User: The target is Late endosomal/lysosomal adaptor and MAPK and MTOR activator 4 from Anaeramoeba flamelloides.

Target sequence: MTDWLNESVVKHQSGYLILDKESGKIERASGELEKNKEEIASILYKMTQEVNGFISSLSEDFKRIEVNVGKKTFLIATNSEKIIVIQKK

Starting minibinder: SNSEAELIALALAEENEPHEVIEIEFPAAALEEGAVVVVTEVEEEEEEPGYPTIKIFRKKKPRVLRFRFPKGTSLSTAYRGMRRWMRRNQ

Here is the predicted structure of the unmutated complex.
């Protein structure tokens, strides 16, 4: 029942981070993002905070943020408690 | 396998939904320290003041904000470029 969910996640991403929204602490790191997780999480946390402030200043609403660096893509989404970063394959 | 997997699956599932993209591209020159930031290309629905039919705007596709950087850009450099651009465009 959850096998298709886990398999889909593995096939479509090469790593992820889950950060506490309030503190920026790493709650989970997986895949390629386990390497240098502290440095990467610090940057992504600051990045997310800046973007959220920007979006708020525009009175706009966005479903998610994407950051494309060459062929790498990072998907960043937030809910009320967490920041979720997914590196796409 | 529980709440974590659900969050990841939700984010990935939403990627495939129809959406509008507002894309901001950073050429290499805009990333140099001290350089003036930034020309971006943004696609949005236009809203012009004084047109009453805009009030009946029915359904808006979800929007995604995308930041694109040249190959080889470090995440730290990307962050600084985004911060600089966003502060100029607030």
């Amino acid at each position: 029942m959850t096998d298709w969910l886990n398999e889909s996640v593995v096939k479509h991403q090469s790593g992820y981070l889950i950060l506490d929204k309030e503190s920026g602490k790493i709650e989970r790191a997986s895949g390629e993002l386990e390497k240098n997780k502290e440095e990467i999480a610090s940057i992504l946390y600051k990045m997310t905070q800046e973007v959220n402030g920007f979006i708020s200043s525009l009175s706009e609403d966005f479903k998610r943020i994407e950051v494309n660096v060459g062929k790498k893509t990072f998907l960043i989404a937030t809910n009320s408690e967490k920041i979720i970063v997914i590196q796409k394959k | 396998s529980n709440s974590e997997a659900e969050l990841i699956a939700l984010a990935l599932a939403e990627e495939n939904e129809p959406h509008e993209v507002i894309e901001i591209e950073f050429p290499a020159a805009a990333l140099e320290e001290g350089a003036v930031v930034v020309v971006t290309e943004v696609e949005e629905e236009e809203e012009e003041p004084g047109y009453p039919t805009i009030k009946i705007f029915r359904k808006k596709k979800p929007r995604v904000l995308r930041f694109r950087f040249p190959k080889g850009t470090s995440l730290s450099t990307a962050y600084r470029g985004m911060r600089r651009w966003m502060r100029r465009n607030q």

All structures and effects on binding here are computational predictions, untested by experiment.

What does M82V/M86V do in binder helix 3?

Expert: Binder M82 rests against target M47 and V67, and M86 against target E50, V51 and F54. The pair is predicted to be neutral, so the starting design remains the incumbent. V86 keeps the same partners, while V82 reaches only M47. Smaller hydrophobic side chains apparently suffice in this combination.

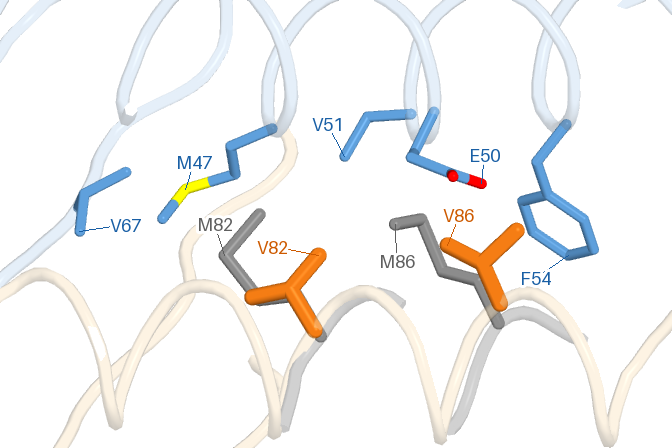
M82V and M86V beside target M47, E50, V51, F54 and V67, with old side chains gray, new ones orange and target residues blue. Dashes in these pictures mark polar contacts in a single prediction; the text follows the consensus of the predictions, so the two can differ.

User: What about V64E/S76W/M82D/M86L?

Expert: Besides the two methionines, this replaces V64, which touches target R64 and E66, and S76, which grazes target I43. The variant is a far poorer predicted binder, with no reliable placement on the target. Putting aspartate into the nonpolar patch at target M47 and V67 is a plausible cause, though no change is isolated.

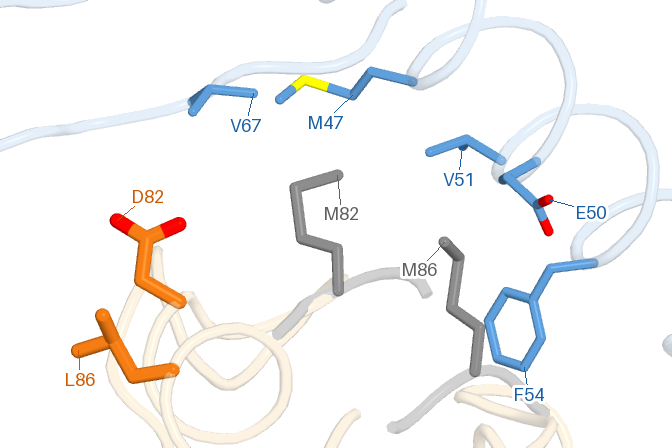
M82D and M86L laid onto the earlier pose, with target M47, E50, V51, F54 and V67.

User: And E14Y/F69D/K71I/R83F?

Expert: Binder E14 contacts target K63, K71 brushes target G70, and R83 meets target E50. F69 lies on target V67 and V69, with backbone hydrogen bonds to N68 and G70. The set is predicted to be strongly deleterious. No dependable complex emerges, so a penalty for placing D69 beside two valines is only a guess.

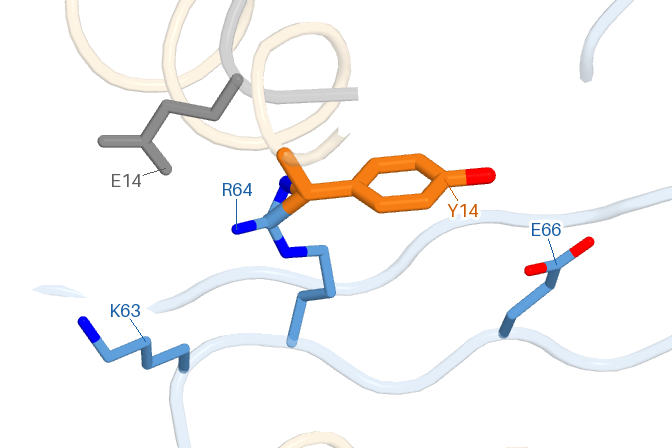
E14Y with target K63, R64 and E66.

User: How does M86L fare alone?

Expert: M86 sits against E50, V51 and F54 on the target helix. Leucine there is predicted to be deleterious. It touches the same residues, so the contacts do not explain the loss, although its shape may fit less comfortably.

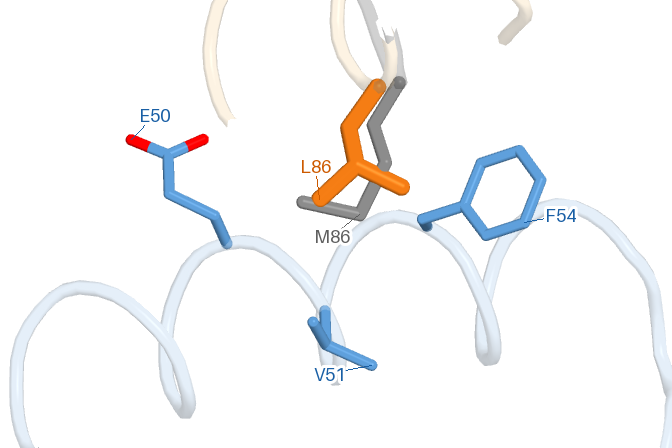
M86L with target E50, V51 and F54.

User: What happens with L65P/L75F?

Expert: L65, in binder strand 4, touches target F54, I55 and F62 and pairs its backbone with R64 and E66. Binder L75 contacts target I43, L44 and M47. The result is a poorer predicted binder. P65 touches target I65 and keeps only the backbone bond to E66, while F75 moves to target I40 and F74. Proline lacks an amide hydrogen, which probably harms strand pairing, but either change could contribute.

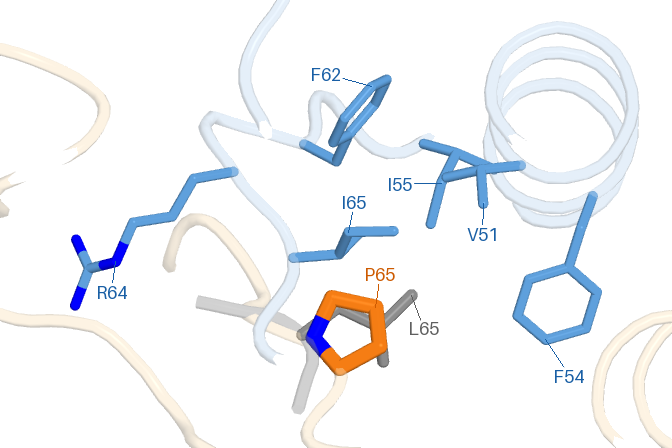
L65P with target V51, F54, I55, F62, R64 and I65.

User: What about E33N/M82I/R83H/N89Q?

Expert: Binder E33 has no stable target partner. In helix 3, M82 touches target M47 and V67, R83 meets target E50, and N89 skims target F54. This combination is predicted to be beneficial and becomes the incumbent. I82 retains M47, H83 hydrogen-bonds to E50, Q89 settles against F54, and N33 stays free. Binder Y79 also gains a hydrogen bond to E50, while R87 loses its salt bridge there. A closer fit between the helices may be responsible, but no single change can take credit.

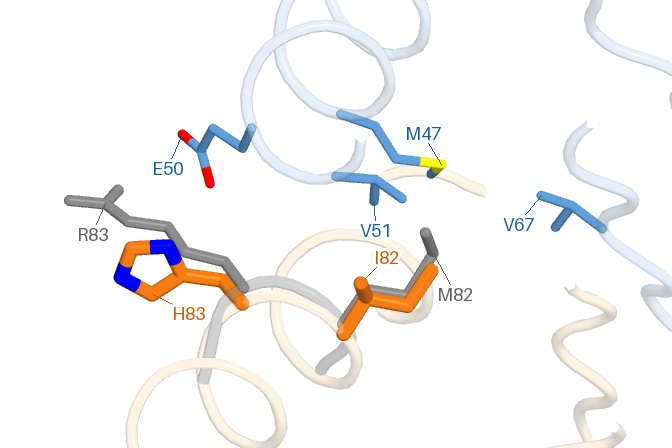
M82I and R83H with target M47, E50, V51 and V67.

User: What does S1N do?

Expert: S1, at the binder's amino terminus, makes no lasting target contact. The change is predicted to be neutral and is not kept. Asparagine finds no partner either, which probably explains the indifference.

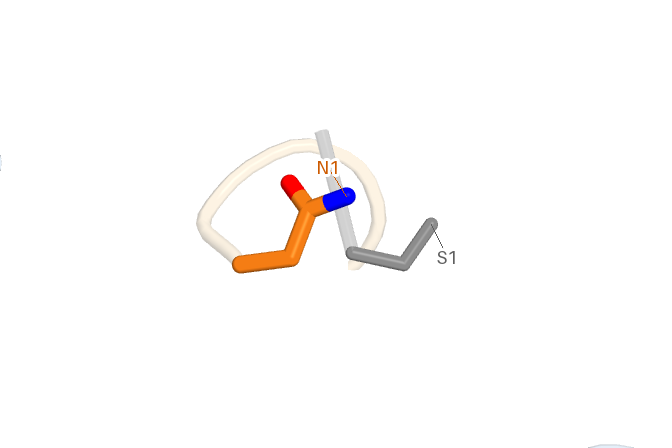
S1N, with no target residue near enough to draw.

User: And A5N/R63H/R68Q/F69M?

Expert: Binder A5 has no regular partner, whereas R63 engages target E60, F62 and K63, R68 touches target N68, and F69 engages target V67, N68 and V69. The predicted effect is neutral, and the incumbent stands. The binder shifts: H63, Q68 and M69 disengage, N5 meets target L5, and binder L7 gains target A77, T78 and N79. The new packing may offset the losses.

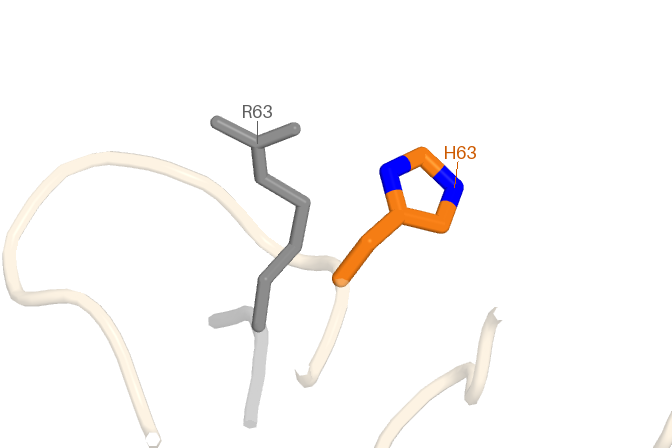
R63H, with the old binder laid onto the new pose and no target residue near enough to draw.

User: What about the reversal H83R?

Expert: H83 hydrogen-bonds to target E50. Restoring arginine is predicted to be neutral, so histidine stays. R83 only grazes E50, suggesting that this hydrogen bond is dispensable.

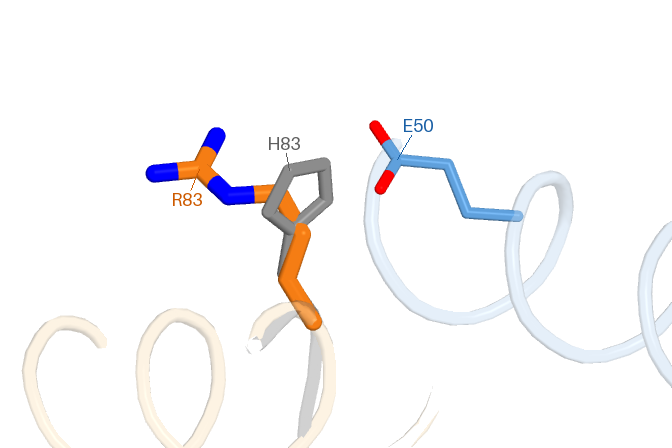
H83R with target E50.

User: How does Q89Y compare?

Expert: Q89, at the end of helix 3, leans on target F54. The variant is neither a better nor a poorer predicted binder and is set aside. Tyrosine also touches F54, its aromatic ring apparently adding little.

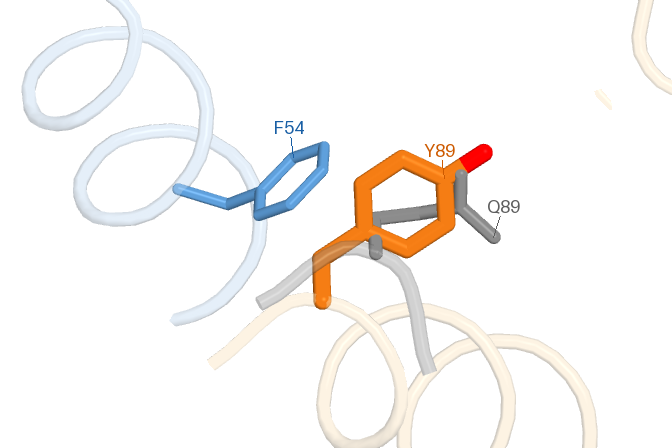
Q89Y with target F54.

User: And L65I?

Expert: In the incumbent, L65 contacts target I55 and F62 and pairs with the backbone of R64 and E66. Isoleucine is predicted to be neutral and is not adopted. It keeps these interactions and adds target I65. Unlike proline, it preserves both hydrophobic packing and strand pairing, which may be why it is tolerated.

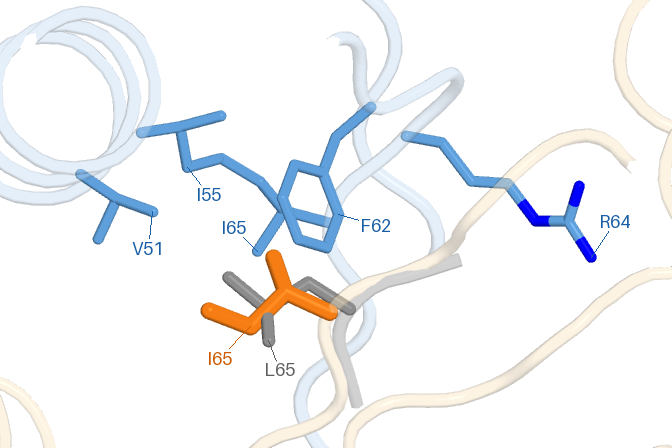
L65I with target V51, I55, F62, R64 and I65.

User: What happens with F69L?

Expert: F69, in the loop after strand 4, covers target V67 and V69 and forms a backbone bond with N68. Leucine gives a better predicted binder, which becomes the incumbent. L69 itself has no stable target contact, because the binder repositions. Binder L7 gains target A77, T78 and N79, and I56 in strand 3 now lies against target V51, I55 and F62. The benefit probably comes from this rearrangement. The variant containing F69M also shifts, so phenylalanine may favor the original arrangement.

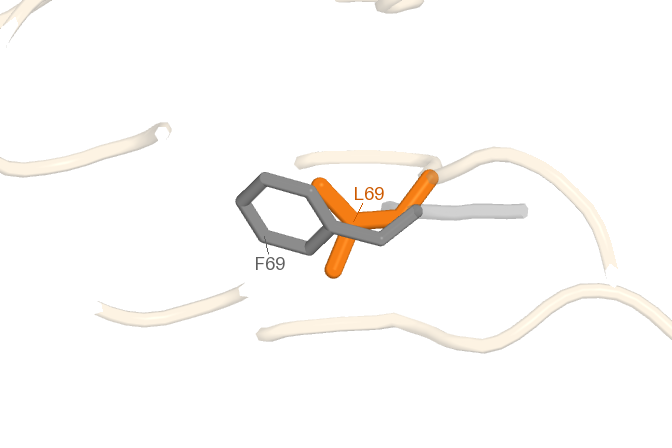
F69L, with the old binder laid onto the new pose and no target residue near enough to draw.

User: What about A13S/A78Y?

Expert: The backbone of binder A13 hydrogen-bonds to target R64, and A78 in helix 3 just reaches target V69. Together the changes are predicted to be deleterious. S13 adds a hydrogen bond to R64 and Y78 lands on target M47, but binder I82 loses M47. The bulky tyrosine may displace useful packing, though the serine's role is unresolved.

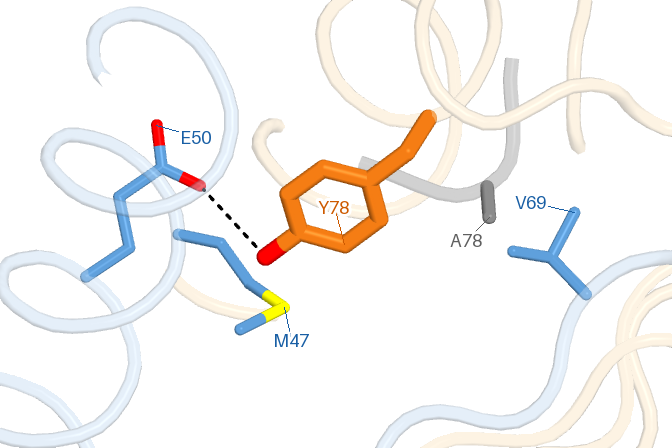
A78Y with target M47, E50 and V69.

User: And L7A/I56V?

Expert: L7, in helix 1, nestles among target A77, T78, N79, K82 and I84, while I56 covers target V51, I55 and F62. This variant is a poorer predicted binder. A7 only skims A77 and I84, and V56 loses F62. Both changes remove nonpolar surface from the interface, and either could account for the decline.

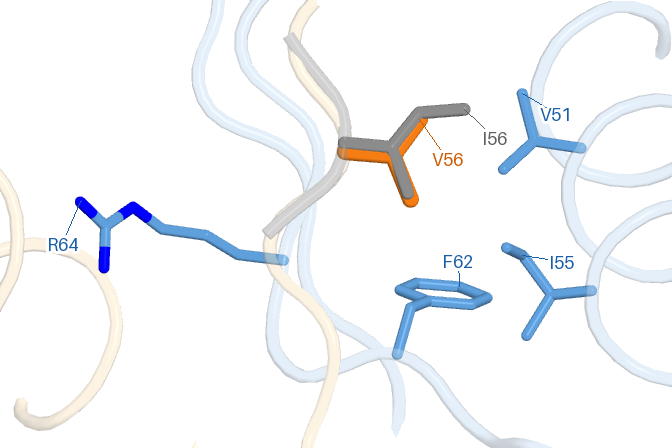
I56V with target V51, I55, F62 and R64.

User: What does V37P/H83R do?

Expert: V37 lies in a binder loop without lasting target contact, and H83 touches and hydrogen-bonds to target E50. The pair is predicted to be beneficial and is carried forward. P37 stays off the target, and R83 rests on E50. Binder L65 gains target F54, and Y79 gains target I43 and E50. Proline might stiffen its loop, but the neutral prediction for H83R alone comes from a different pose, so the credit remains uncertain.

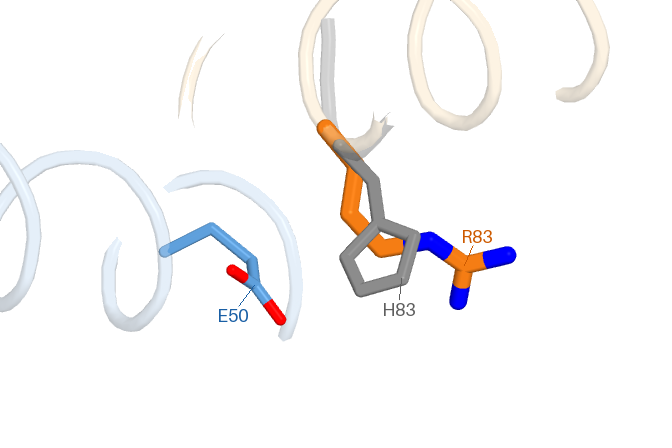
H83R with target E50.

User: How about E15K?

Expert: E15, in the loop after helix 1, forms a salt bridge with target K63. The change is predicted to be strongly deleterious. K15 finds no steady partner, and binder R58 loses its salt bridge to target E60. Reversing the charge near target K63 and R64 probably turns attraction into repulsion.

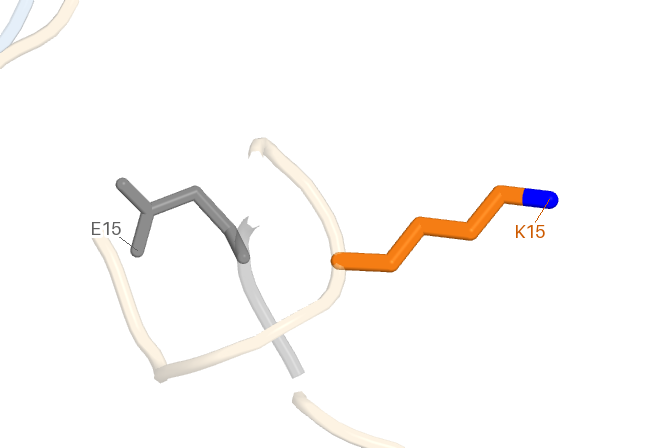
E15K, with the old binder laid onto the new pose and no target residue near enough to draw.

User: And I56V/Y79L/I82R/M86L?

Expert: Binder I56 contacts target V51, I55 and F62, and Y79 spans target I43, K46, M47 and E50. I82 touches target M47, and M86 meets target E50, V51 and F54. The variant is a much poorer predicted binder. V56 keeps its partners, but L79 loses K46 and E50, L86 loses V51, and R82 makes only glancing contacts. Thinner packing and a charge facing a nonpolar patch are likely causes, although their effects cannot be separated.

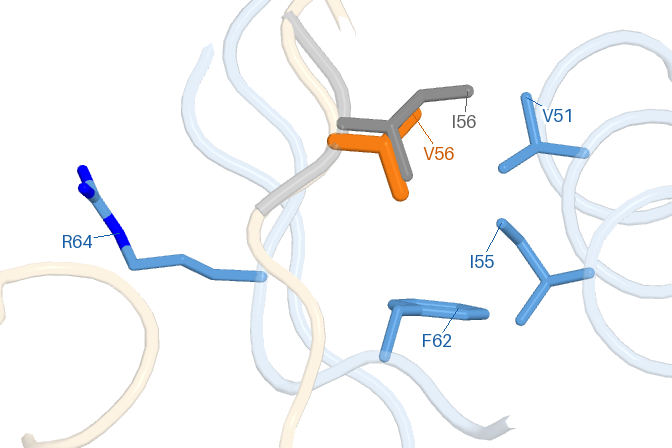
I56V with target V51, I55, F62 and R64.

User: What about E15D?

Expert: E15 again starts from its salt bridge to target K63. Aspartate is predicted to be strongly deleterious despite keeping the charge. D15 pairs with target R64 instead, and the binder shifts. Binder A11 loses target L75, P52 loses target V69, and T53 loses its backbone bond to target N68. Taken with E15K, this suggests that both charge and reach matter here.

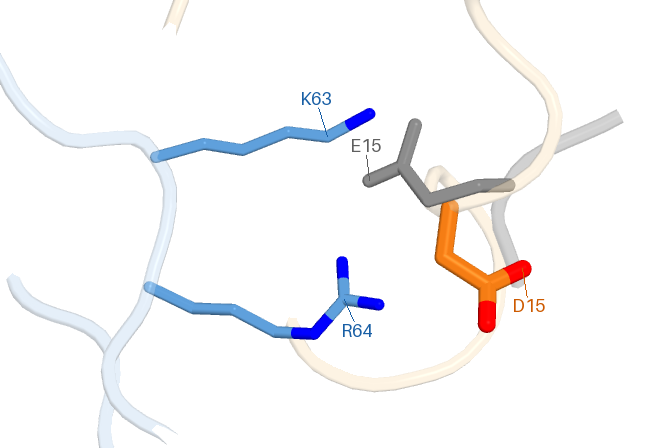
E15D with target K63 and R64, the old binder laid onto the new pose.

User: Which design is best overall?

Expert: The incumbent carrying E33N/V37P/F69L/M82I/N89Q, with position 83 back at arginine. It is a far better predicted binder than the start, and its interface is modelled with confidence.

Its sequence is: SNSEAELIALALAEENEPHEVIEIEFPAAALENGAVPVVTEVEEEEEEPGYPTIKIFRKKKPRVLRFRLPKGTSLSTAYRGIRRWMRRQQ

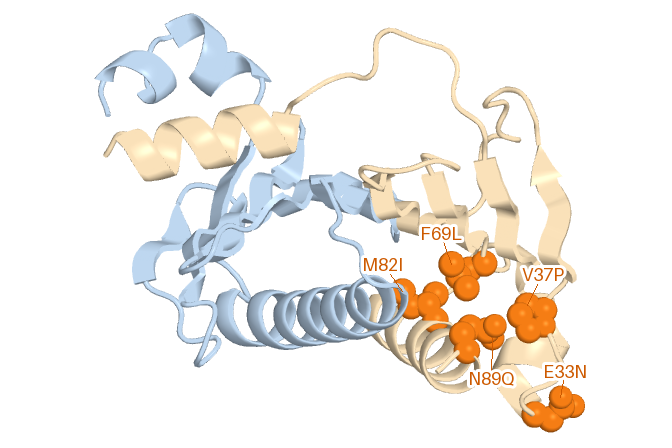
The final complex, with the target pale blue, the binder pale orange and side chains that differ from the start as orange spheres.

User: What does this target want from a binder?

Expert: The predictions favor hydrophobic coverage of target M47, V51, F54, I55 and F62. The binder supplies it with isoleucines at 56 and 82, tyrosine at 79 and methionine at 86, with L65, W85 and Q89 gathered around target F54. On another face, a leucine at binder position 7 fills the patch around target A77 and I84.

Polar interactions appear to set the alignment. Binder T53, K55 and F57 pair their backbones with the target strand from K63 to N68, in the pose that appears with leucine at binder position 69. Glutamate is favored at binder position 15, opposite target K63, while binder K55, R58, K59 and R87 complement target E66, E60, D61 and E50, respectively.

The predictions argue against shortening E15 or reversing its charge, and against leucine at 86. Less directly, since the evidence comes from combined changes, they disfavor charged residues at 82, proline in a pairing strand, extra bulk at 78, and smaller side chains at 7 and 56.